# Fitting a Nanobody to a Mixed Patch on a DUF5071 Domain

The target is a DUF5071 domain-containing protein from Alphaproteobacteria, and the binder is a nanobody, a single antibody domain that reaches its target mainly through three loops, CDR1 to CDR3. The patch it must cover is chemically mixed. Greasy side chains and an exposed tryptophan lie beside histidines, an arginine and two aspartates, so a binder has to bury nonpolar surface while giving each charge a suitable partner.

Everything said here about structures and binding is a computed prediction, plausible but not tested by experiment.

Target sequence: MTQEAVSRLCRIVPVLSDQLGPAQLDAAVRLLDALVHPLSSDDIRALMRLLPREGDLAHGLNWTILHAIEASPDWPLWDTLEDRESERVRIFLVRLANDGCHPPWERGEG

Starting nanobody sequence: QVQLQESGGGLVQAGGSLRLSCAASGNTSGIHWMGWYRQAPGKEREFVAAIENRGDTGYADSVKGRFTISRDNAKNTVYLQMNSLKPEDTAVYYCASSGLKYWGQGTQVTVSS

Predicted starting complex, target first:
């Protein structure tokens, strides 16, 4: 179950982008400010789907979402990080590795 | 409450350089990223560059290779080094932070041909 602010964000657009109109951007800013922390695993999964596509920053809101996800005690959710072709996945993995956190499929190699 | 103060704007000839600064003050503990946006007369505000708390950066395509954003964590200050300036870069440059919640007053950059 996702929190109401996350559900409302998902109804604005299928994905956040630099192409948001001023009213959509203002609504997204207010909803992101209203998030209840820490995010649940369901909240994280929904917000991961809203992250902008490669080369897009959603006016900087990509980092607002990234930082909120990283602050959750449920993070990392390794099953969300399997597609290395995704720029967003690669960014999370580099940041986790810098913190000494490695995916289970990379551990235990003999 | 967060206050953002831009400085470093001015008049410069095409091909020249300027360095903008944005100093954050007040309750800055919740600032995780800061960015620069610009608005030319009669146009919508557009993203220029941003930097987040671990040093990752993003740039608009129109400025890549010419502008560099950096951060001085000790001073809570972000810098925008603008090289190879073009008349199209003329705009009021605004600093923003914390999910676009806080904005500076803007600093004018004018690039003459």
């Amino acid at each position: 179950m996702t929190q109401e602010a996350v559900s409302r964000l998902c109804r604005i657009v299928p994905v956040l982008s630099d192409q948001l109109g001023p009213a959509q951007l203002d609504a997204a800013v207010r909803l992101l400010d209203a998030l209840v922390h820490p995010l649940s695993s369901d909240d994280i999964r929904a917000l991961m789907r809203l992250l902008p596509r490669e080369g897009d920053l959603a006016h900087g809101l990509n980092w607002t979402i990234l930082h909120a996800i990283e602050a959750s005690p449920d993070w990392p959710l390794w099953d969300t990080l399997e597609d290395r072709e995704s720029e967003r996945v690669r960014i999370f993995l580099v940041r986790l590795a810098n913190d000494g956190c490695h995916p289970p499929w990379e551990r235990g190699e003999g | 409450q967060v206050q953002l103060q831009e400085s470093g704007g001015g008049l410069v000839q095409a091909g020249g350089s300027l360095r903008l600064s944005c100093a954050a003050s007040g309750n800055t503990s919740g600032i995780h990223w800061m960015g620069w946006y610009r608005q030319a007369p009669g146009k919508e505000r557009e993203f220029v560059a941003a930097i987040e708390n671990r040093g990752d950066t993003g740039y608009a395509d129109s400025v890549k290779g010419r502008f560099t954003i950096s951060r001085d964590n000790a001073k809570n200050t972000v810098y925008l080094q603008m090289n190879s300036l073009k008349p199209e870069d003329t705009a009021v440059y605004y600093c923003a932070s914390s999910g676009l919640k806080y904005w500076g007053q803007g600093t004018q950059v004018t690039v003459s041909s």

Residues are numbered sequentially along each chain, not by an antibody numbering scheme.

In the starting model, the binder's CDR1 and CDR2 sat over the target's Trp63, His67, Arg95 and Asp99. Its CDR3 reached toward the target's Val29 and Asp33, while framework residues Tyr37 and Phe47 met the loop around Leu57 and His59. Each candidate below is compared with the running best at that point.

## 1. Ser98Gly

The first candidate carried one swap in CDR3, Ser98Gly. Predicted binding was much stronger, and it became the running best. The contacts do not explain this, because neither the old serine nor the new glycine had a steady contact with the target. One possible reason is indirect: glycine is smaller and more flexible, which may let CDR3 settle into a better shape.

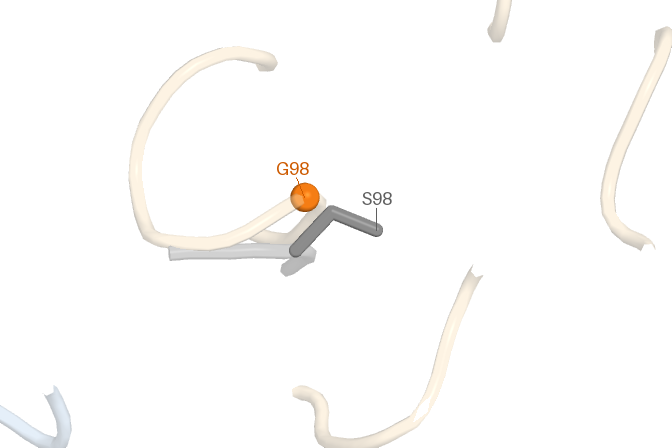
Close-up of Ser98Gly, with the old residue in gray and the new one in orange; target residues are blue in these views, but none is close enough to be drawn here. The close-ups each come from a single predicted structure, whose polar contacts are dashed; the text goes by what most predictions agree on, which may be fewer bonds.

## 2. Gly99Glu

Next door in CDR3, the swap was Gly99Glu. This candidate was predicted to bind far more weakly, so the running best stayed as it was. Gly99 had only grazed the target's Val29, Leu61 and Thr64, whereas Glu99 pressed against Thr64. Nearby, the binder's Leu100 gave up Leu61 and picked up Leu25, and Trp33 gained a contact with His59. The likely problem is bulk, since a large side chain now filled a place where there had been none.

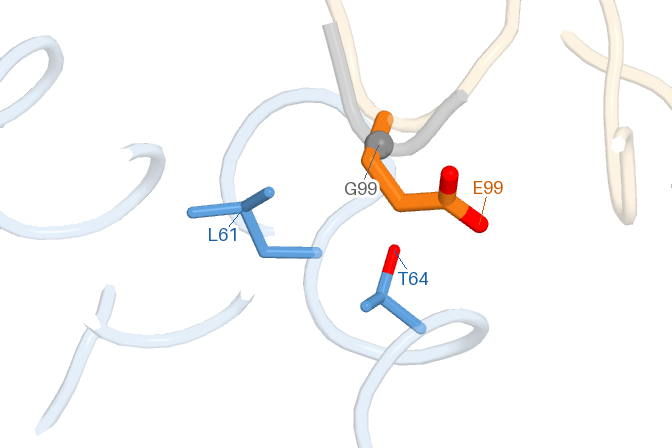
Close-up of Gly99Glu, with the target's Leu61 and Thr64.

## 3. Arg54Ser

In CDR2, the swap was Arg54Ser. It was predicted to impair binding, and it was not kept. Arg54 had formed a salt bridge with the target's Asp99, a side-chain hydrogen bond to the backbone of Arg95, and packing against Arg95, despite the like charge there. Ser54 kept no steady contact. Serine is short and uncharged, so it probably could not replace the pairing with Asp99.

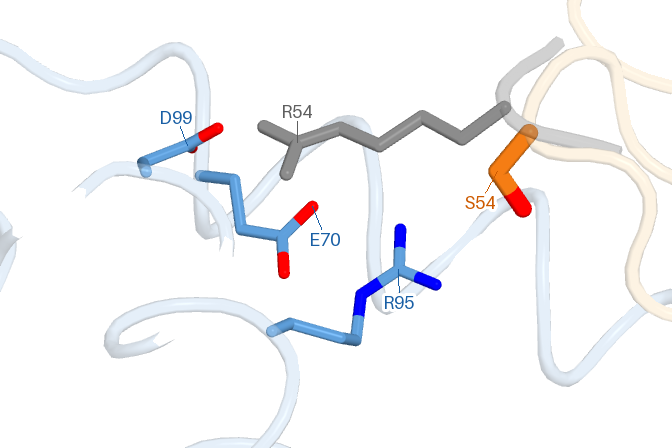
Close-up of Arg54Ser, with the target's Glu70, Arg95 and Asp99.

## 4. Met34Ile/Asp56Leu

Two swaps came together here, Met34Ile in CDR1 and Asp56Leu in CDR2. The candidate was predicted to bind more tightly, and both swaps were carried forward. Residue 34 had no steady target contact before or after. At position 56, the aspartate's salt bridge with the target's Arg95 was lost, and the leucine packed against Trp63 instead. The binder's Tyr37 also gained packing on His59. With the swaps joined, this result alone cannot say which one mattered.

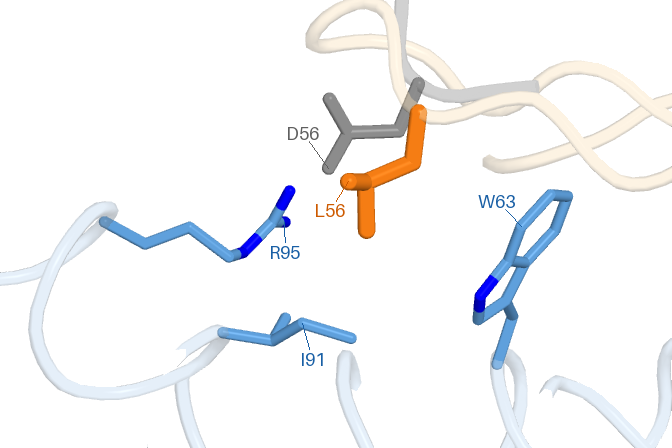
Close-up of Asp56Leu, with the target's Trp63, Ile91 and Arg95.

## 5. His32Arg/Arg54Ile

This candidate joined His32Arg in CDR1 to Arg54Ile in CDR2. Its predicted binding was weaker, and the running best did not change. Arg32 still packed on the target's His67, as His32 had, but it brought a positive charge close to Arg95. Ile54 kept the packing on Arg95 while losing the salt bridge with Asp99 and the hydrogen bond to the backbone of Arg95. Both changes plausibly upset the charge balance, though their shares cannot be separated.

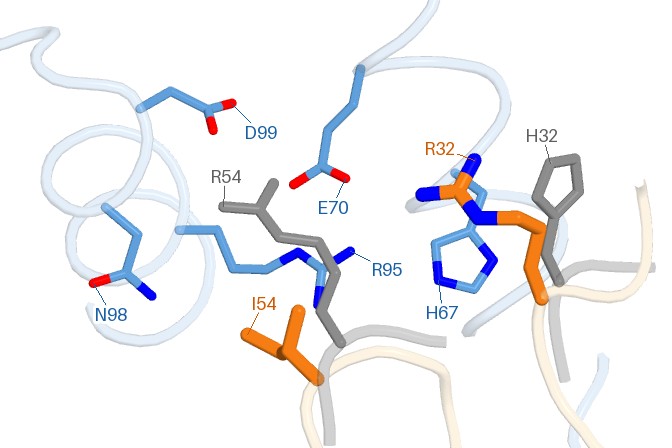
Close-up of His32Arg and Arg54Ile, with the target's His67, Glu70, Arg95, Asn98 and Asp99.

## 6. Ile51Glu/Arg54Val

Both swaps here fell in CDR2: Ile51Glu and Arg54Val. Together they were predicted to be harmful, and neither was retained. Ile51 had touched the target's Trp63 only lightly, and Glu51 had no steady contact. Val54 merely brushed Arg95, leaving Asp99 without its salt bridge. The loss of Arg54's charge is a reasonable suspect, but the pairing leaves the effect of Glu51 open.

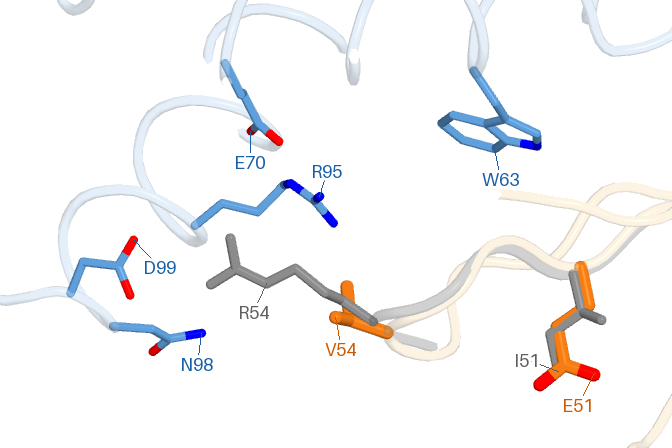
Close-up of Ile51Glu and Arg54Val, with the target's Trp63, Glu70, Arg95, Asn98 and Asp99.

## 7. Asn53Thr

Asn53Thr changed another CDR2 residue. It was predicted to be harmless, with binding about the same, and the running best was left in place. Asn53 had made only slight contact with the target's His67 and Arg95; Thr53 kept the touch on His67 and lost the one on Arg95. Exchanging one small polar side chain for another probably altered too little to matter.

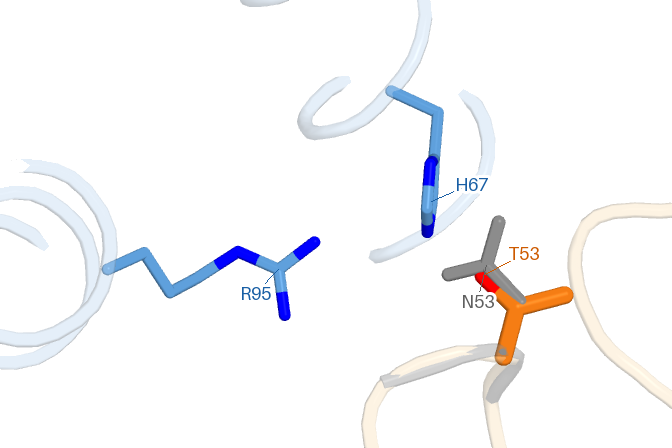
Close-up of Asn53Thr, with the target's His67 and Arg95.

## 8. Trp33Tyr/Glu52Thr

Here Trp33Tyr in CDR1 was combined with Glu52Thr in CDR2. Predicted binding was far weaker, and the candidate was set aside. Trp33 had packed on the target's Gly60, Leu61 and Trp63 and hydrogen-bonded to Thr64. Glu52 had packed on Trp63 and His67, hydrogen-bonded to His67 and formed a salt bridge with Arg95. The model gave no trustworthy placement for the new version, so its contacts cannot be read. Threonine has no charge to offer Arg95, which may be part of the loss, but the two swaps cannot be told apart.

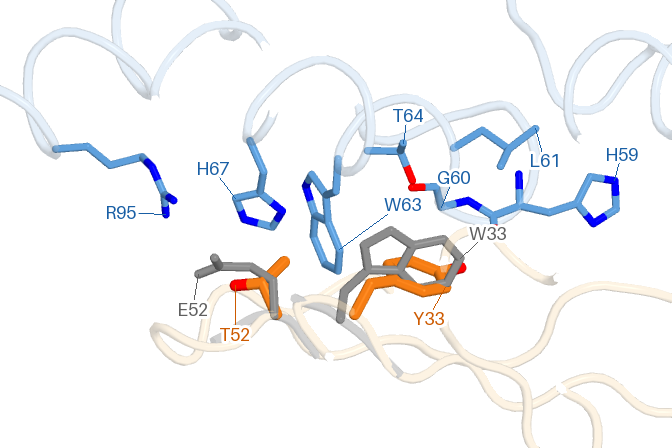
Close-up of Trp33Tyr and Glu52Thr, with the variant laid onto the earlier design's pose, beside the target's His59, Gly60, Leu61, Trp63, Thr64, His67 and Arg95.

## 9. Lys101Pro

In CDR3, the swap was Lys101Pro. This was predicted to be very harmful, and the lysine stayed in the running best. Lys101 had packed against the target's Asp33 and formed a salt bridge with it. Again the model did not settle on a reliable pose, so the proline's contacts are unknown. What is certain is that proline has no positive charge, and the lost pairing with Asp33 is a likely contributor.

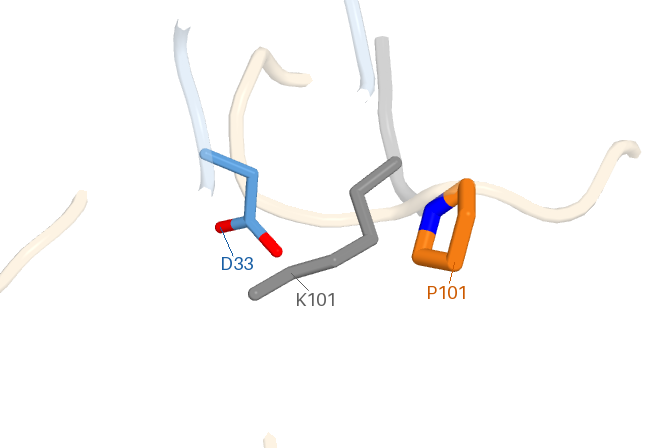
Close-up of Lys101Pro, with the variant laid onto the earlier design's pose, beside the target's Asp33.

## 10. Gly58Leu

Gly58Leu added a side chain near the end of CDR2. The candidate was predicted to bind more weakly and was not adopted. Gly58 had barely met the target's Trp63, while Leu58 packed on both Leu57 and Trp63. Yet the binder's Tyr37 and Phe47 both lost their packing on His59. The extra bulk may have cost the neighbors more than it gained for itself.

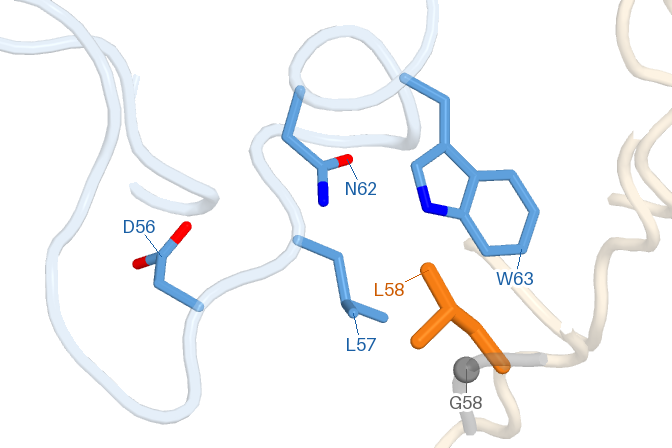
Close-up of Gly58Leu, with the target's Asp56, Leu57, Asn62 and Trp63.

## 11. Leu56Asp

Leu56Asp put the starting residue back at position 56 while keeping Ile34. Predicted binding was about the same, and Leu56 remained in the running best. Asp56 regained the salt bridge with the target's Arg95 and also packed on Trp63, which Leu56 had done without the salt bridge. The two contact sets seem roughly to balance. This also suggests that Met34Ile supplied much of the earlier predicted gain, even though residue 34 does not steadily touch the target.

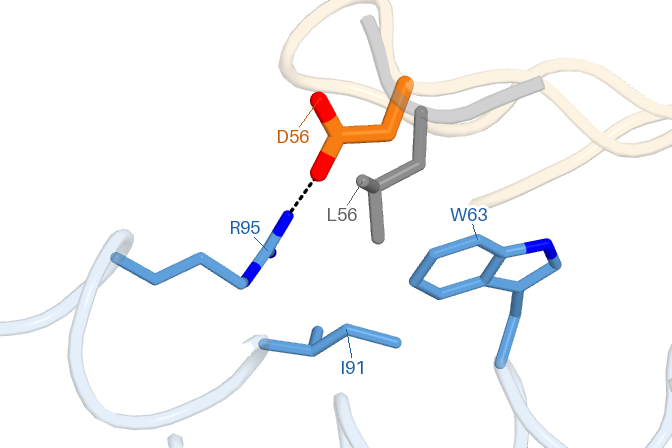
Close-up of Leu56Asp, with the target's Trp63, Ile91 and Arg95.

## 12. Arg54Lys/Leu56Ala

Two CDR2 swaps were made at once, Arg54Lys and Leu56Ala. They were predicted to impair binding, and the running best held. Lys54 preserved the salt bridge with the target's Asp99 but lost both the packing on Arg95 and the hydrogen bond to its backbone. Ala56 still packed on Trp63, though with a smaller side chain. A positive charge at position 54 may therefore not be enough by itself, but the smaller residue at 56 could also have contributed.

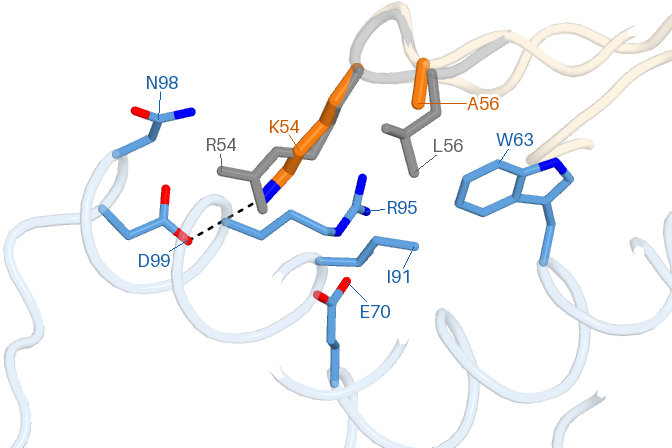
Close-up of Arg54Lys and Leu56Ala, with the target's Trp63, Glu70, Ile91, Arg95, Asn98 and Asp99.

## 13. Leu56Asn

Position 56 changed alone this time, through Leu56Asn. The swap was predicted to be neutral, and Leu56 was kept. Asn56 still packed on the target's Trp63. Around it, the binder's Asn53 gained packing on His67, while Ala50 lost its packing on Trp63. These small exchanges probably offset one another.

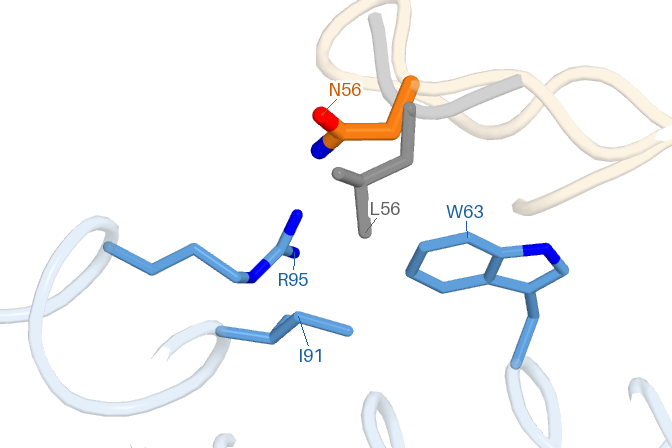
Close-up of Leu56Asn, with the target's Trp63, Ile91 and Arg95.

## 14. Leu100Phe

Leu100Phe enlarged a nonpolar CDR3 residue. Predicted binding was weaker, and the leucine was retained. Leu100 had packed on the target's Val29 and Leu61; Phe100 kept both and added His59. In exchange, Tyr37 lost its packing on His59, and Lys101 lost both its packing and its salt bridge with Asp33. The larger ring probably disturbed its neighbors, so its own extra contact was no net gain.

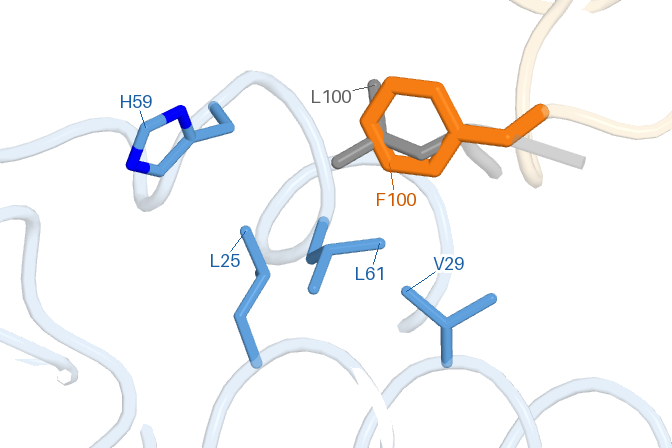
Close-up of Leu100Phe, with the target's Leu25, Val29, His59 and Leu61.

## 15. Trp33Ala/Gly98Ala

This candidate paired Trp33Ala in CDR1 with Gly98Ala in CDR3. It was predicted to bind far more weakly, and neither swap went forward. Ala33 kept packing on the target's Trp63 but lost Gly60, Leu61 and the hydrogen bond to Thr64. Ala98 just reached Thr64. Elsewhere, Leu56 gained Ile91, and Lys101 lost its packing on Asp33. Alanine is much smaller than tryptophan, which likely explains the lost contacts at 33, but the part played by Ala98 is unresolved.

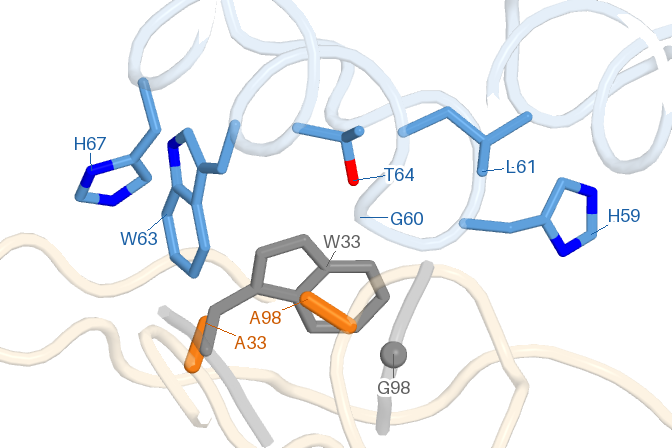
Close-up of Trp33Ala and Gly98Ala, with the target's His59, Gly60, Leu61, Trp63, Thr64 and His67.

## 16. His32Leu

In CDR1, the swap was His32Leu. It was predicted to improve binding, and Leu32 joined the running best. Both residues packed on the target's His67, so the list of contacts does not account for the gain. Leucine is nonpolar, and it may simply be easier to bury there than histidine.

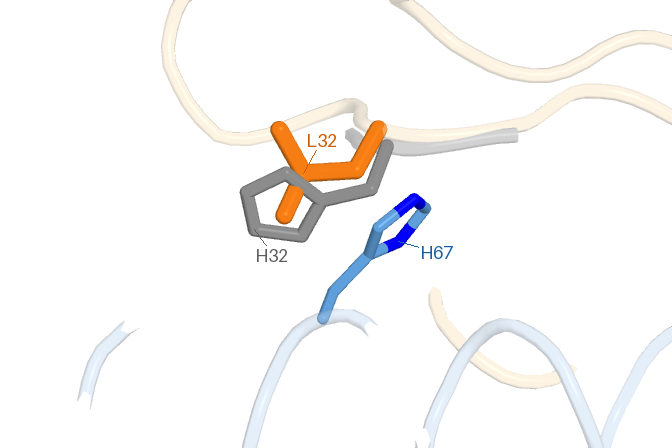
Close-up of His32Leu, with the target's His67.

## 17. Gly58Asn

Gly58Asn placed a polar side chain at position 58. Predicted binding was far weaker, and Gly58 stayed. The glycine had lightly touched the target's Leu57 and Trp63. In the new model the whole binder sat differently, and Asn58's side chain hydrogen-bonded to the backbone of the target's Ala71. As with leucine at this position, added size is a plausible cause.

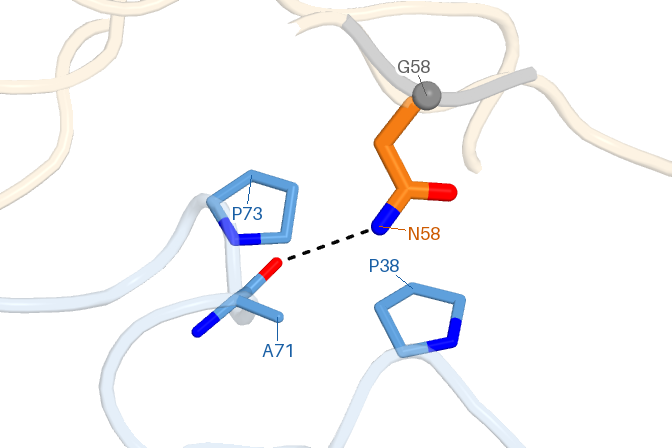
Close-up of Gly58Asn, with the old binder laid onto the new pose, beside the target's Pro38, Ala71 and Pro73.

## 18. Ala50Val/Gly99Leu

Ala50Val in CDR2 was tried together with Gly99Leu in CDR3. The pair was predicted to be strongly harmful, and the running best was unchanged. Val50 kept the target's Trp63 and added Leu57. Leu99 packed on the target's own Leu32, Asp33 and Thr64. However, the binder's Trp33 lost His67, and its Leu100 lost Val29 and Leu61. Bulk at position 99 may have pushed these neighbors aside, although Val50 cannot be cleared.

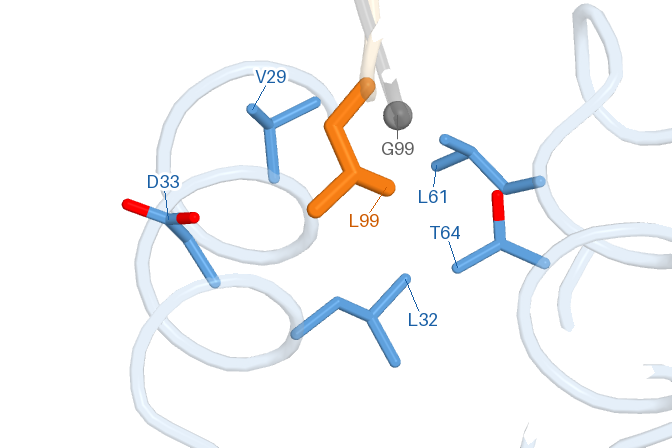
Close-up of Gly99Leu, with the target's Val29, Leu32, Asp33, Leu61 and Thr64.

## 19. Ile51Arg

Ile51Arg exchanged a nonpolar CDR2 residue for a charged one. Predicted binding was essentially unchanged, and Ile51 was retained. Both side chains made only a glancing contact with the target's Trp63. With so little contact at stake, the change in charge probably had little to act on.

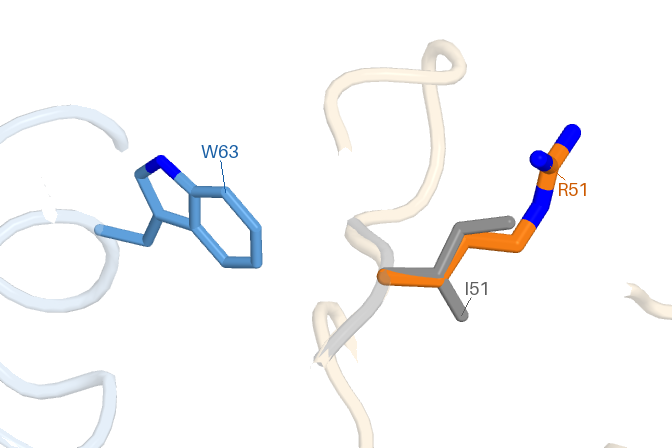
Close-up of Ile51Arg, with the target's Trp63.

## The final design

The overall best is the candidate that introduced His32Leu. Relative to the start, it carries His32Leu, Met34Ile, Asp56Leu and Ser98Gly, and its predicted binding is much stronger.

Final nanobody sequence: QVQLQESGGGLVQAGGSLRLSCAASGNTSGILWIGWYRQAPGKEREFVAAIENRGLTGYADSVKGRFTISRDNAKNTVYLQMNSLKPEDTAVYYCASGGLKYWGQGTQVTVSS

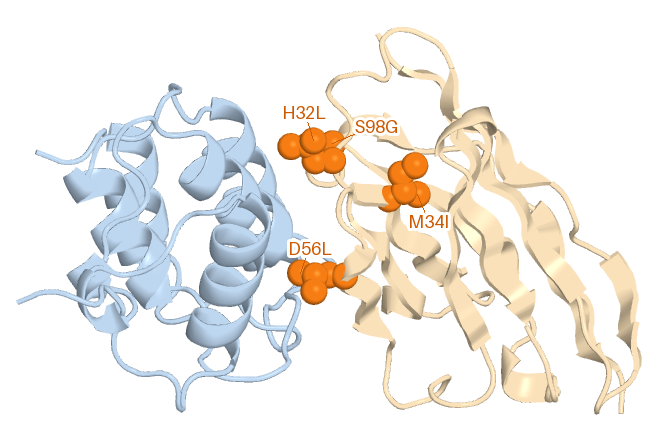
The whole final complex, with the target in pale blue, the binder in pale orange and the side chains that differ from the start as orange spheres.

## What this target wants from a binder

The predictions favor a binder that matches the target's charges and covers its nonpolar surface without crowding. In CDR3, Lys101 should keep its positive charge for the target's Asp33. In CDR2, arginine is favored at 54, where it pairs with Asp99 and also holds Arg95; every replacement tried was predicted to be weaker, though only serine was tested alone. Glu52 appears valuable for its contacts with Arg95 and His67, but it was changed only alongside Trp33.

For the nonpolar surface, a large aromatic residue at 33 looks important, again with the doubt that both of its replacements came with a second swap. Leucine is favored over histidine at 32 and over phenylalanine at 100. Position 56 is forgiving: leucine, aspartate and asparagine were predicted to be about equal. Positions 51 and 53 also tolerated a single swap.

The main thing to avoid is bulk where the binder needs glycine. Both side chains tried at 58 were predicted to weaken binding, as were both at 99, one of them in a pair. Glycine at 98 and isoleucine at 34 are also favored, although neither steadily touches the target, a reminder that a useful swap need not add a contact.